# An antibody Fv against methionine adenosyltransferase 2 subunit beta

The starting design was an antibody Fv modelled against methionine adenosyltransferase 2 subunit beta from Rotaria sp. Silwood1, possibly a single domain of that protein. All structures and outcomes here were computed, and none was measured.

Target sequence: MVKQTTNNYTIVRPVFIYGAAIKQVRKTFVQWVTDGLLRNKTLQVVNDQIRTPTYVEDICVAIETIIKENQFGTFNLSGSQIITPFEMALKTATLLNIDTRLIIPVNENNFNEIVKRAKRSVVNIDKAKMLLNYNPLSFDEGIKKCFPV

Starting design: VH: DVQLQESGPSLVKPSQTLSLTCSVTGDVNKRLLWSWIRKFPGNRLEYMGYVIRGGNVDYNPSLKSRISITRDTSKNQYYLDLNSVTTEDTATYYCANNKYEYWGQGTLVTVSA VL: DIVLTQSPATLSVTPGNSVSLSCRASQSVGKDLHWYQQKSHESPRLLIKAISIRLSGIPSRFSGSGSGTDFTLSINSVETEDFGMYFCQQTESDHETFGGGTKLEIK

A model of the two together, with the target as the first chain:
Amino acid sequence: MVKQTTNNYTIVRPVFIYGAAIKQVRKTFVQWVTDGLLRNKTLQVVNDQIRTPTYVEDICVAIETIIKENQFGTFNLSGSQIITPFEMALKTATLLNIDTRLIIPVNENNFNEIVKRAKRSVVNIDKAKMLLNYNPLSFDEGIKKCFPV
Amino acid sequence: DVQLQESGPSLVKPSQTLSLTCSVTGDVNKRLLWSWIRKFPGNRLEYMGYVIRGGNVDYNPSLKSRISITRDTSKNQYYLDLNSVTTEDTATYYCANNKYEYWGQGTLVTVSA
Amino acid sequence: DIVLTQSPATLSVTPGNSVSLSCRASQSVGKDLHWYQQKSHESPRLLIKAISIRLSGIPSRFSGSGSGTDFTLSINSVETEDFGMYFCQQTESDHETFGGGTKLEIK
Repeated sequence: MVKQTTNNYTIVRPVFIYGAAIKQVRKTFVQWVTDGLLRNKTLQVVNDQIRTPTYVEDICVAIETIIKENQFGTFNLSGSQIITPFEMALKTATLLNIDTRLIIPVNENNFNEIVKRAKRSVVNIDKAKMLLNYNPLSFDEGIKKCFPV
Repeated sequence: DVQLQESGPSLVKPSQTLSLTCSVTGDVNKRLLWSWIRKFPGNRLEYMGYVIRGGNVDYNPSLKSRISITRDTSKNQYYLDLNSVTTEDTATYYCANNKYEYWGQGTLVTVSA
Repeated sequence: DIVLTQSPATLSVTPGNSVSLSCRASQSVGKDLHWYQQKSHESPRLLIKAISIRLSGIPSRFSGSGSGTDFTLSINSVETEDFGMYFCQQTESDHETFGGGTKLEIK
């Protein structure tokens, strides 16, 4: 009933969010990788799926702009780097100087499915760039923010 | 290169709290996890728990009601408190970094009336 | 809890001979089994991760094998510096456990 009285709303569609940990019940992918490797657990990590991981603070900045400037409509908020979860795990462990040999690449699909999924998984963020000045970090840049020196 | 050193009392009375400090020097900023492990007489090793640089802890379930692991990152120190000790808590206590890549020398703690 | 049973408790060997140390788990631990050495008056030293992955600086005479519940540490041509205690450890469960150890001593 209430939704029939307004057209002034915003839908935000983030993908594969990561960031610096705050105390939470559920681990993020990056926390899962670090906690597992630091405990000498083997991790099976997909290497045949493409993701555009999104740094959480980039989402927060975009939401602040939406509120402050009264931006309405639907915005895709994805990261700037096309990367597999296996590559994300390797980059995370390497940044933290953790032994990467316990990260085991696995495939859910064959190579042809990887190509098809890459084309489907990358969302267009031009609207957010233009209207929100959205300028997301790469995973290489964002992961450094998650583990400041 | 990382160096760890345990310190604290070598003798504790039953029912008291055992408190130990792990002091860390060297390249501490790239090390995220610090564990406490103890070795009983008779060579049995027991995982006690860990703390991550960000503050999250995990405890061995058999110790969960009595153990506290905390940290002071400004001092690069990590603390173990074990409450309500008995003579069965007599052991050599070790701290370790990155899940046993670097170990302290260990400190023997005797619990005796 | 996952119990790790090491055998034998003590193994006497003449330097130059080869030995095998056994670790048996009460349930499957997958690949999450690790081997440590502890010499007298020293802290434990991680030798091998995930059944068979030797850490940097560990001599090639050390090797690990096994799967599921049955695991072996092999030392080919034992040297005098190899004597001491050997422990297996599982990290499959959040309640990590160690085996009781095997003492490797000079015959």

Numbering runs sequentially along each chain. The Fv straddled the end of a target helix, at Leu38 and Arg39, and the following loop, Asn40 to Thr42. Heavy-chain Leu32, Leu33, Asn98 and Lys99 gathered around Leu38. The light chain hydrogen-bonded to the loop and formed salt bridges with target Arg39, Lys41 and Asp99.

## Heavy-chain D58E and N98V, light-chain S93V

This variant came out about level with the start in the prediction and was set aside. In CDR-H2, Glu58 gained a salt bridge to target Lys27 but approached the negative Asp35, effects that may have cancelled. Heavy-chain Val98 lay against target Leu38 as asparagine had, and light-chain position 93 still only grazed target Lys41.

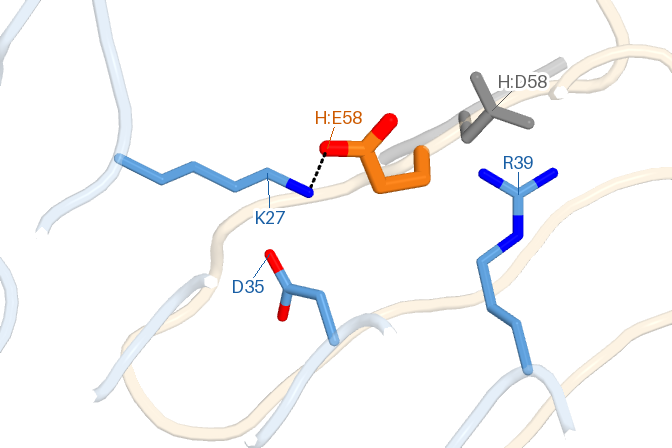
Heavy-chain D58E near target Lys27, Asp35 and Arg39, with the old side chain gray, the new one orange and target residues blue. Here and below, any dashes link polar atoms that lie close in one sampled model; the description keeps to bonds found in a majority of the models.

## Light-chain D32G and I53E

Together these swaps fell far behind the start, with no reliable placement predicted. Glycine removed the CDR-L1 side chain that hydrogen-bonded to target Thr42, while glutamate replaced a CDR-L2 isoleucine resting on target Arg101. Either loss could have been responsible.

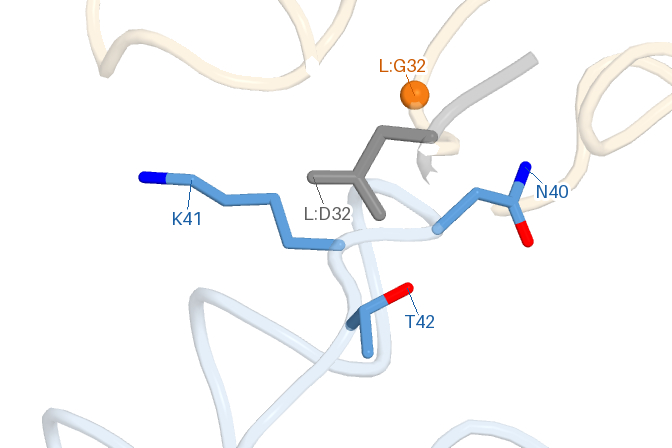
Light-chain D32G beside target Asn40, Lys41 and Thr42.

## Heavy-chain N29V, light-chain T91D

The prediction put this pair far behind the start and left its position uncertain. Heavy-chain Asn29 had touched target Val149, and light-chain Thr91 had hydrogen-bonded to the backbone of target Asn40. Burying a charge at position 91 may have been costly, though neither swap was tested alone.

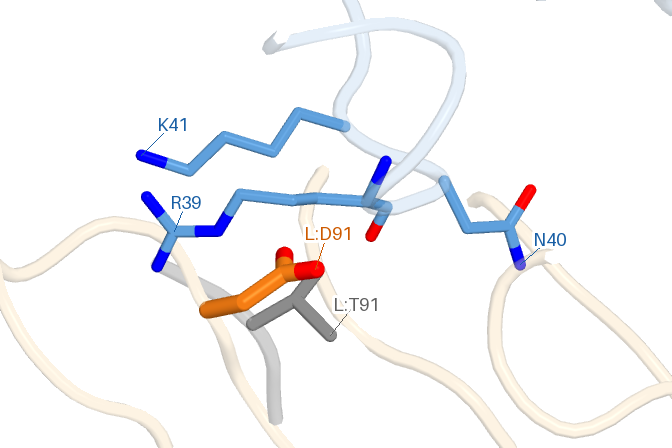
Light-chain T91D beside target Arg39, Asn40 and Lys41.

## Heavy-chain R53Y, light-chain G30Y and D32N

This variant came out ahead in the prediction and became the working design. Both tyrosines replaced residues that had made no consistent contact: Tyr53 in CDR-H2 met target Ala21 and Phe147, and Tyr30 in CDR-L1 covered target Thr42 and Gln44. Light-chain Asn32 kept the hydrogen bonds to Thr42 without aspartate's charge.

Heavy-chain Ile52 also settled against target Asp35 and Leu38. The added packing plausibly outweighed a lost light-chain hydrogen bond and salt bridge, but credit belonged to the three swaps jointly.

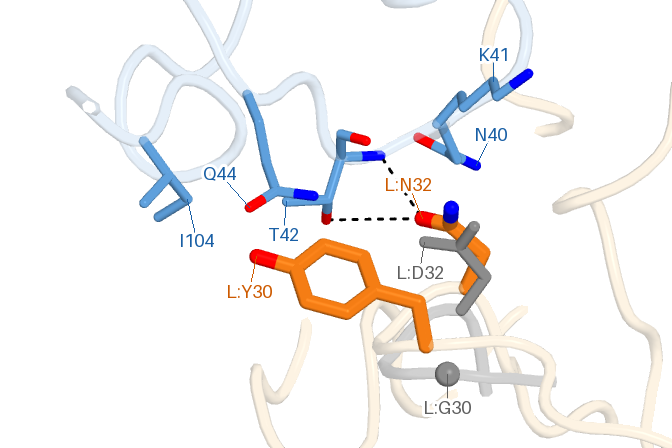
Light-chain D32N and G30Y with target Asn40, Lys41, Thr42, Gln44 and Ile104.

## Heavy-chain L32Y and N98L

These swaps were predicted to destabilize the complex greatly relative to the working design. Leu32 in CDR-H1 had nestled among target Leu38, Leu96 and Pro148. Tyrosine held none of those contacts, and the Fv shifted, although heavy-chain Leu98 still reached target Leu38. The ring may have fitted this nonpolar patch poorly.

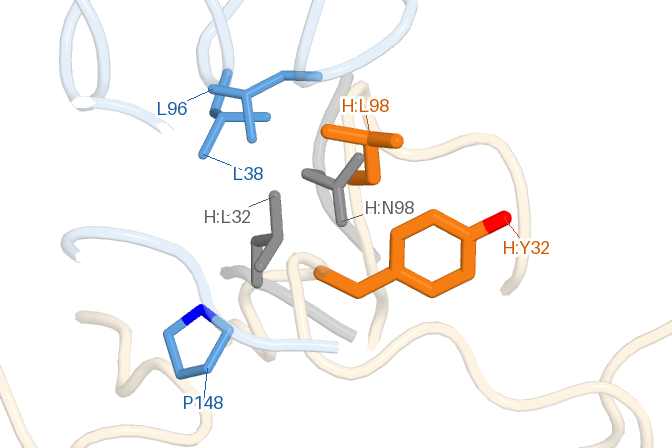
Heavy-chain L32Y and N98L with target Leu38, Leu96 and Pro148.

## Heavy-chain L32K and N56D, light-chain I51A

The modelled variant finished far behind the working design. Heavy-chain Lys32 left the nonpolar patch, which probably offered little to a charged side chain. In CDR-H2, Asp56 lost asparagine's hydrogen bond to the backbone of target Gln24. Light-chain position 51 had no lasting contact before or after.

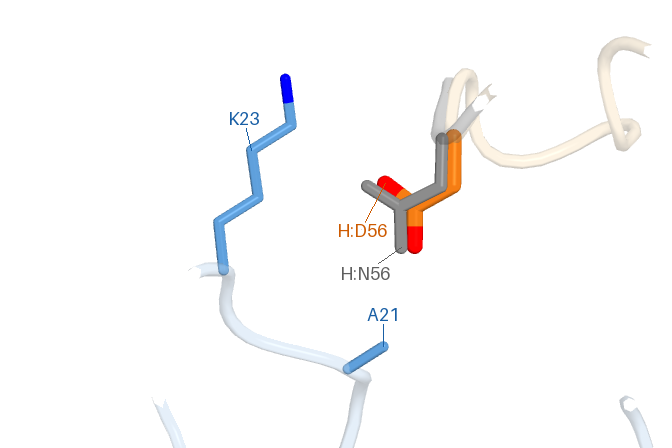
Heavy-chain N56D near target Ala21 and Lys23, with the earlier binder laid onto the variant's pose.

## Heavy-chain N56I, light-chain E96L

Predicted stability was essentially unchanged, and the working design stayed. Heavy-chain Ile56 traded the Gln24 hydrogen bond for packing along target Ala21, Ile22 and Lys23. In CDR-L3, Leu96 gave up the salt bridge to target Arg39. The new packing may have offset those losses.

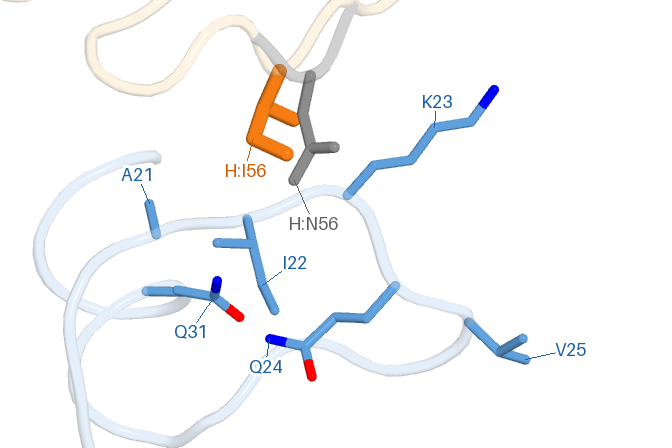
Heavy-chain N56I along target Ala21 to Val25, with Gln31.

## Heavy-chain Y53E, light-chain Y30N

Replacing both tyrosines left the variant far behind in the prediction, without a dependable pose. Smaller polar residues presumably could not cover the same surfaces, and glutamate was a poor chemical match for target Ala21 and Phe147.

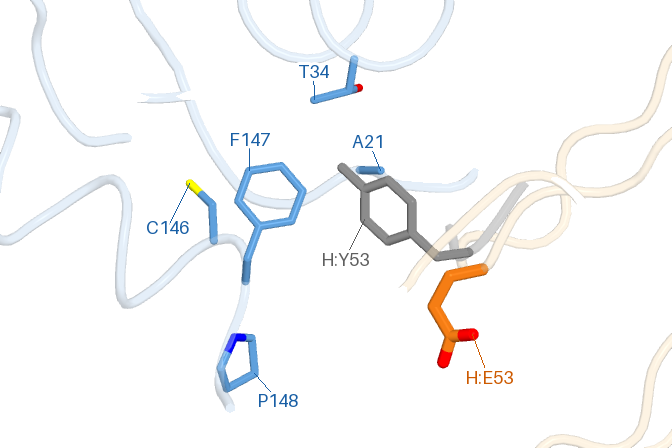
Heavy-chain Y53E near target Ala21, Cys146, Phe147 and Pro148.

## Heavy-chain L33R and Y53F, light-chain K31I

This set trailed the working design by a wide predicted margin, and no trustworthy pose emerged. Heavy-chain Leu33 had lain against target Leu38 and Arg39, so arginine there could have met charge repulsion. However, the variant also removed the hydroxyl of heavy-chain Tyr53 and replaced light-chain Lys31, which had touched target Thr42.

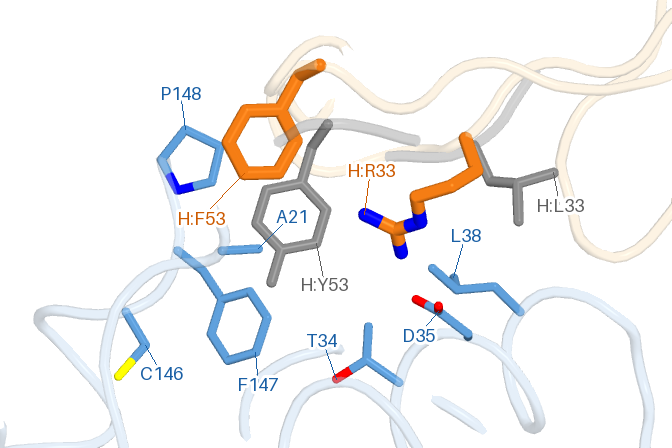
Heavy-chain Y53F and L33R laid onto the earlier pose, near target Ala21, Asp35, Leu38 and Phe147.

## Heavy-chain L33D and Y100H, light-chain I53V

A large destabilization was predicted for these swaps. Heavy-chain Asp33 kept target Leu38 but lost Arg39, and its neighbour Leu32 came off the nonpolar patch entirely. Heavy-chain His100 lost tyrosine's glancing contacts, while the shorter light-chain Val53 scarcely reached target Arg101. A charge at position 33 may have disturbed how CDR-H1 sat.

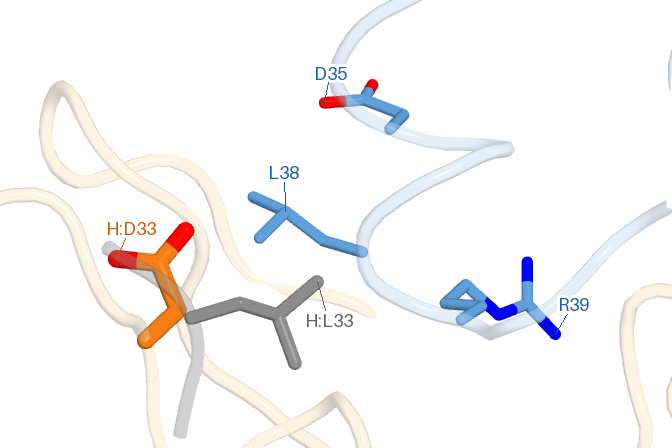
Heavy-chain L33D beside target Asp35, Leu38 and Arg39.

## Heavy-chain L32R, N56S and N98W

The prediction placed this variant far behind and could not seat it reliably. Charge at position 32 and tryptophan's bulk beside target Leu38 were both plausible causes, and serine may have missed the hydrogen bond to target Gln24.

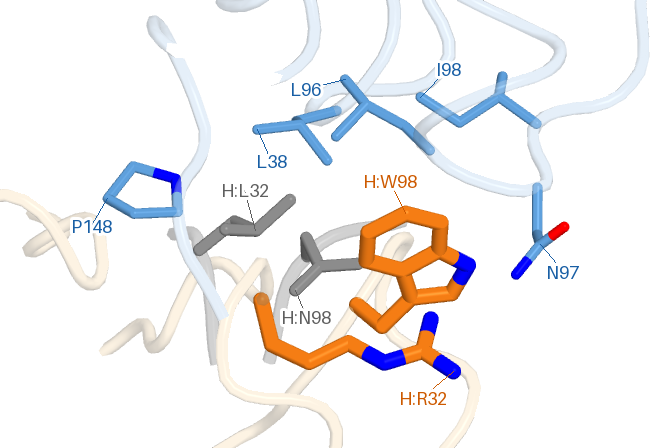
Heavy-chain N98W and L32R with target Leu38, Leu96, Ile98 and Pro148.

## Heavy-chain N56Q, light-chain E96L

This pair came out behind the working design in the prediction. Light-chain Leu96 touched target Arg39 without the salt bridge. Heavy-chain Gln56 lost the hydrogen bond to target Gln24 and only skimmed that loop. The earlier E96L variant differed only in having isoleucine at 56, suggesting that its closer packing compensated where glutamine could not.

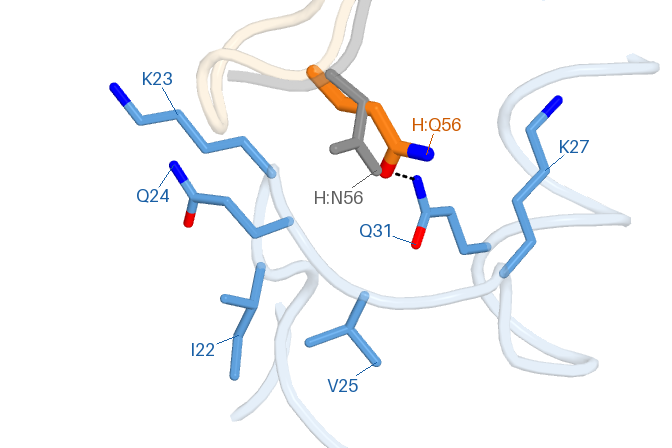
Heavy-chain N56Q near target Ile22, Lys23, Gln24, Val25 and Gln31.

## Heavy-chain G54N, light-chain E96D

The computed result was roughly a tie, so neither swap was kept. Heavy-chain Asn54 exchanged glycine's backbone hydrogen bond with target Lys23 for contact with Ala21. Light-chain Asp96, though shorter, preserved the salt bridge to target Arg39. Heavy-chain Ile52 lost its packing without an evident net cost.

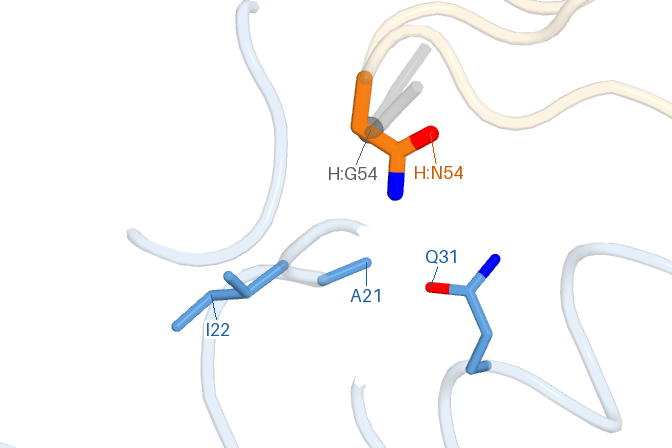
Heavy-chain G54N near target Ala21, Ile22 and Gln31.

## Heavy-chain K99Q, light-chain T91I

These swaps were predicted to stabilize the complex, and both entered the working design. In CDR-H3, Gln99 retained lysine's backbone hydrogen bonds to target Leu38 and Asn40. It added bonds to target Asn40 and the Leu37 backbone, as suits an amide that can both donate and accept, and lay against Ile98.

Light-chain Ile91 rested on target Arg39 and Lys41, which threonine had only brushed, probably using their long aliphatic stems. Heavy-chain Tyr53 gained a hydrogen bond to the backbone of target Cys146, while heavy-chain Leu32 lost target Leu96. The two swaps' contributions could not be separated.

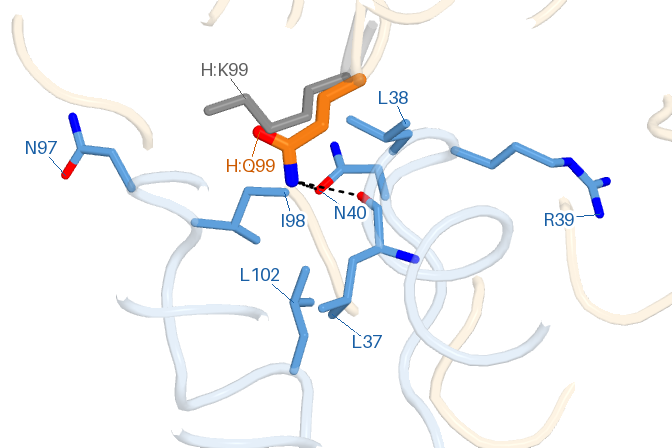
Heavy-chain K99Q with target Leu37, Leu38, Asn40 and Ile98.

## The final design and what the target favored

The best design carried heavy-chain R53Y and K99Q with light-chain G30Y, D32N and T91I. It came out far ahead of the start in the prediction, with moderate confidence in its interface.

Final design: VH: DVQLQESGPSLVKPSQTLSLTCSVTGDVNKRLLWSWIRKFPGNRLEYMGYVIYGGNVDYNPSLKSRISITRDTSKNQYYLDLNSVTTEDTATYYCANNQYEYWGQGTLVTVSA VL: DIVLTQSPATLSVTPGNSVSLSCRASQSVYKNLHWYQQKSHESPRLLIKAISIRLSGIPSRFSGSGSGTDFTLSINSVETEDFGMYFCQQIESDHETFGGGTKLEIK

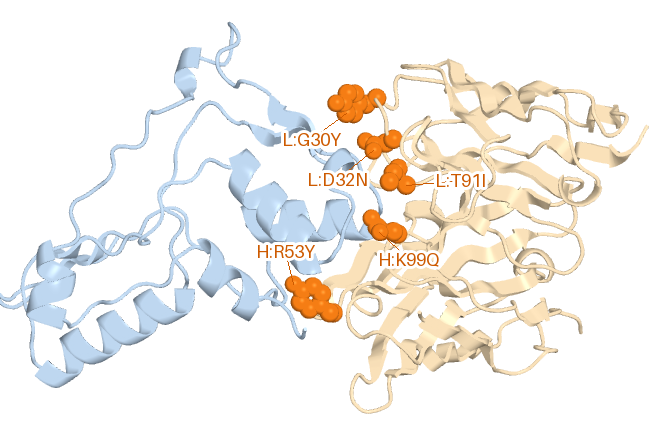
The final complex, with the target pale blue, the binder pale orange and side chains that differ from the start as orange spheres.

The predictions favored nonpolar cover around target Leu38 from heavy-chain Leu32 and Leu33, next to a hydrogen-bonding glutamine at 99. They also favored tyrosines at heavy-chain 53 and light-chain 30, reaching target Phe147 and Thr42 respectively. Along target Arg39 to Thr42, the preferred light chain offered a hydrogen-bonding residue at 32, isoleucine at 91 and an acid at 96, although that acid was dispensable alongside heavy-chain Ile56.

Because swaps always came in groups, the warnings remain inferences. The predictions disfavored variants with charge at heavy-chain 32 or 33, a large ring at heavy-chain 32 or 98, aspartate at light-chain 91, glycine at light-chain 32, or smaller polar residues in place of both added tyrosines.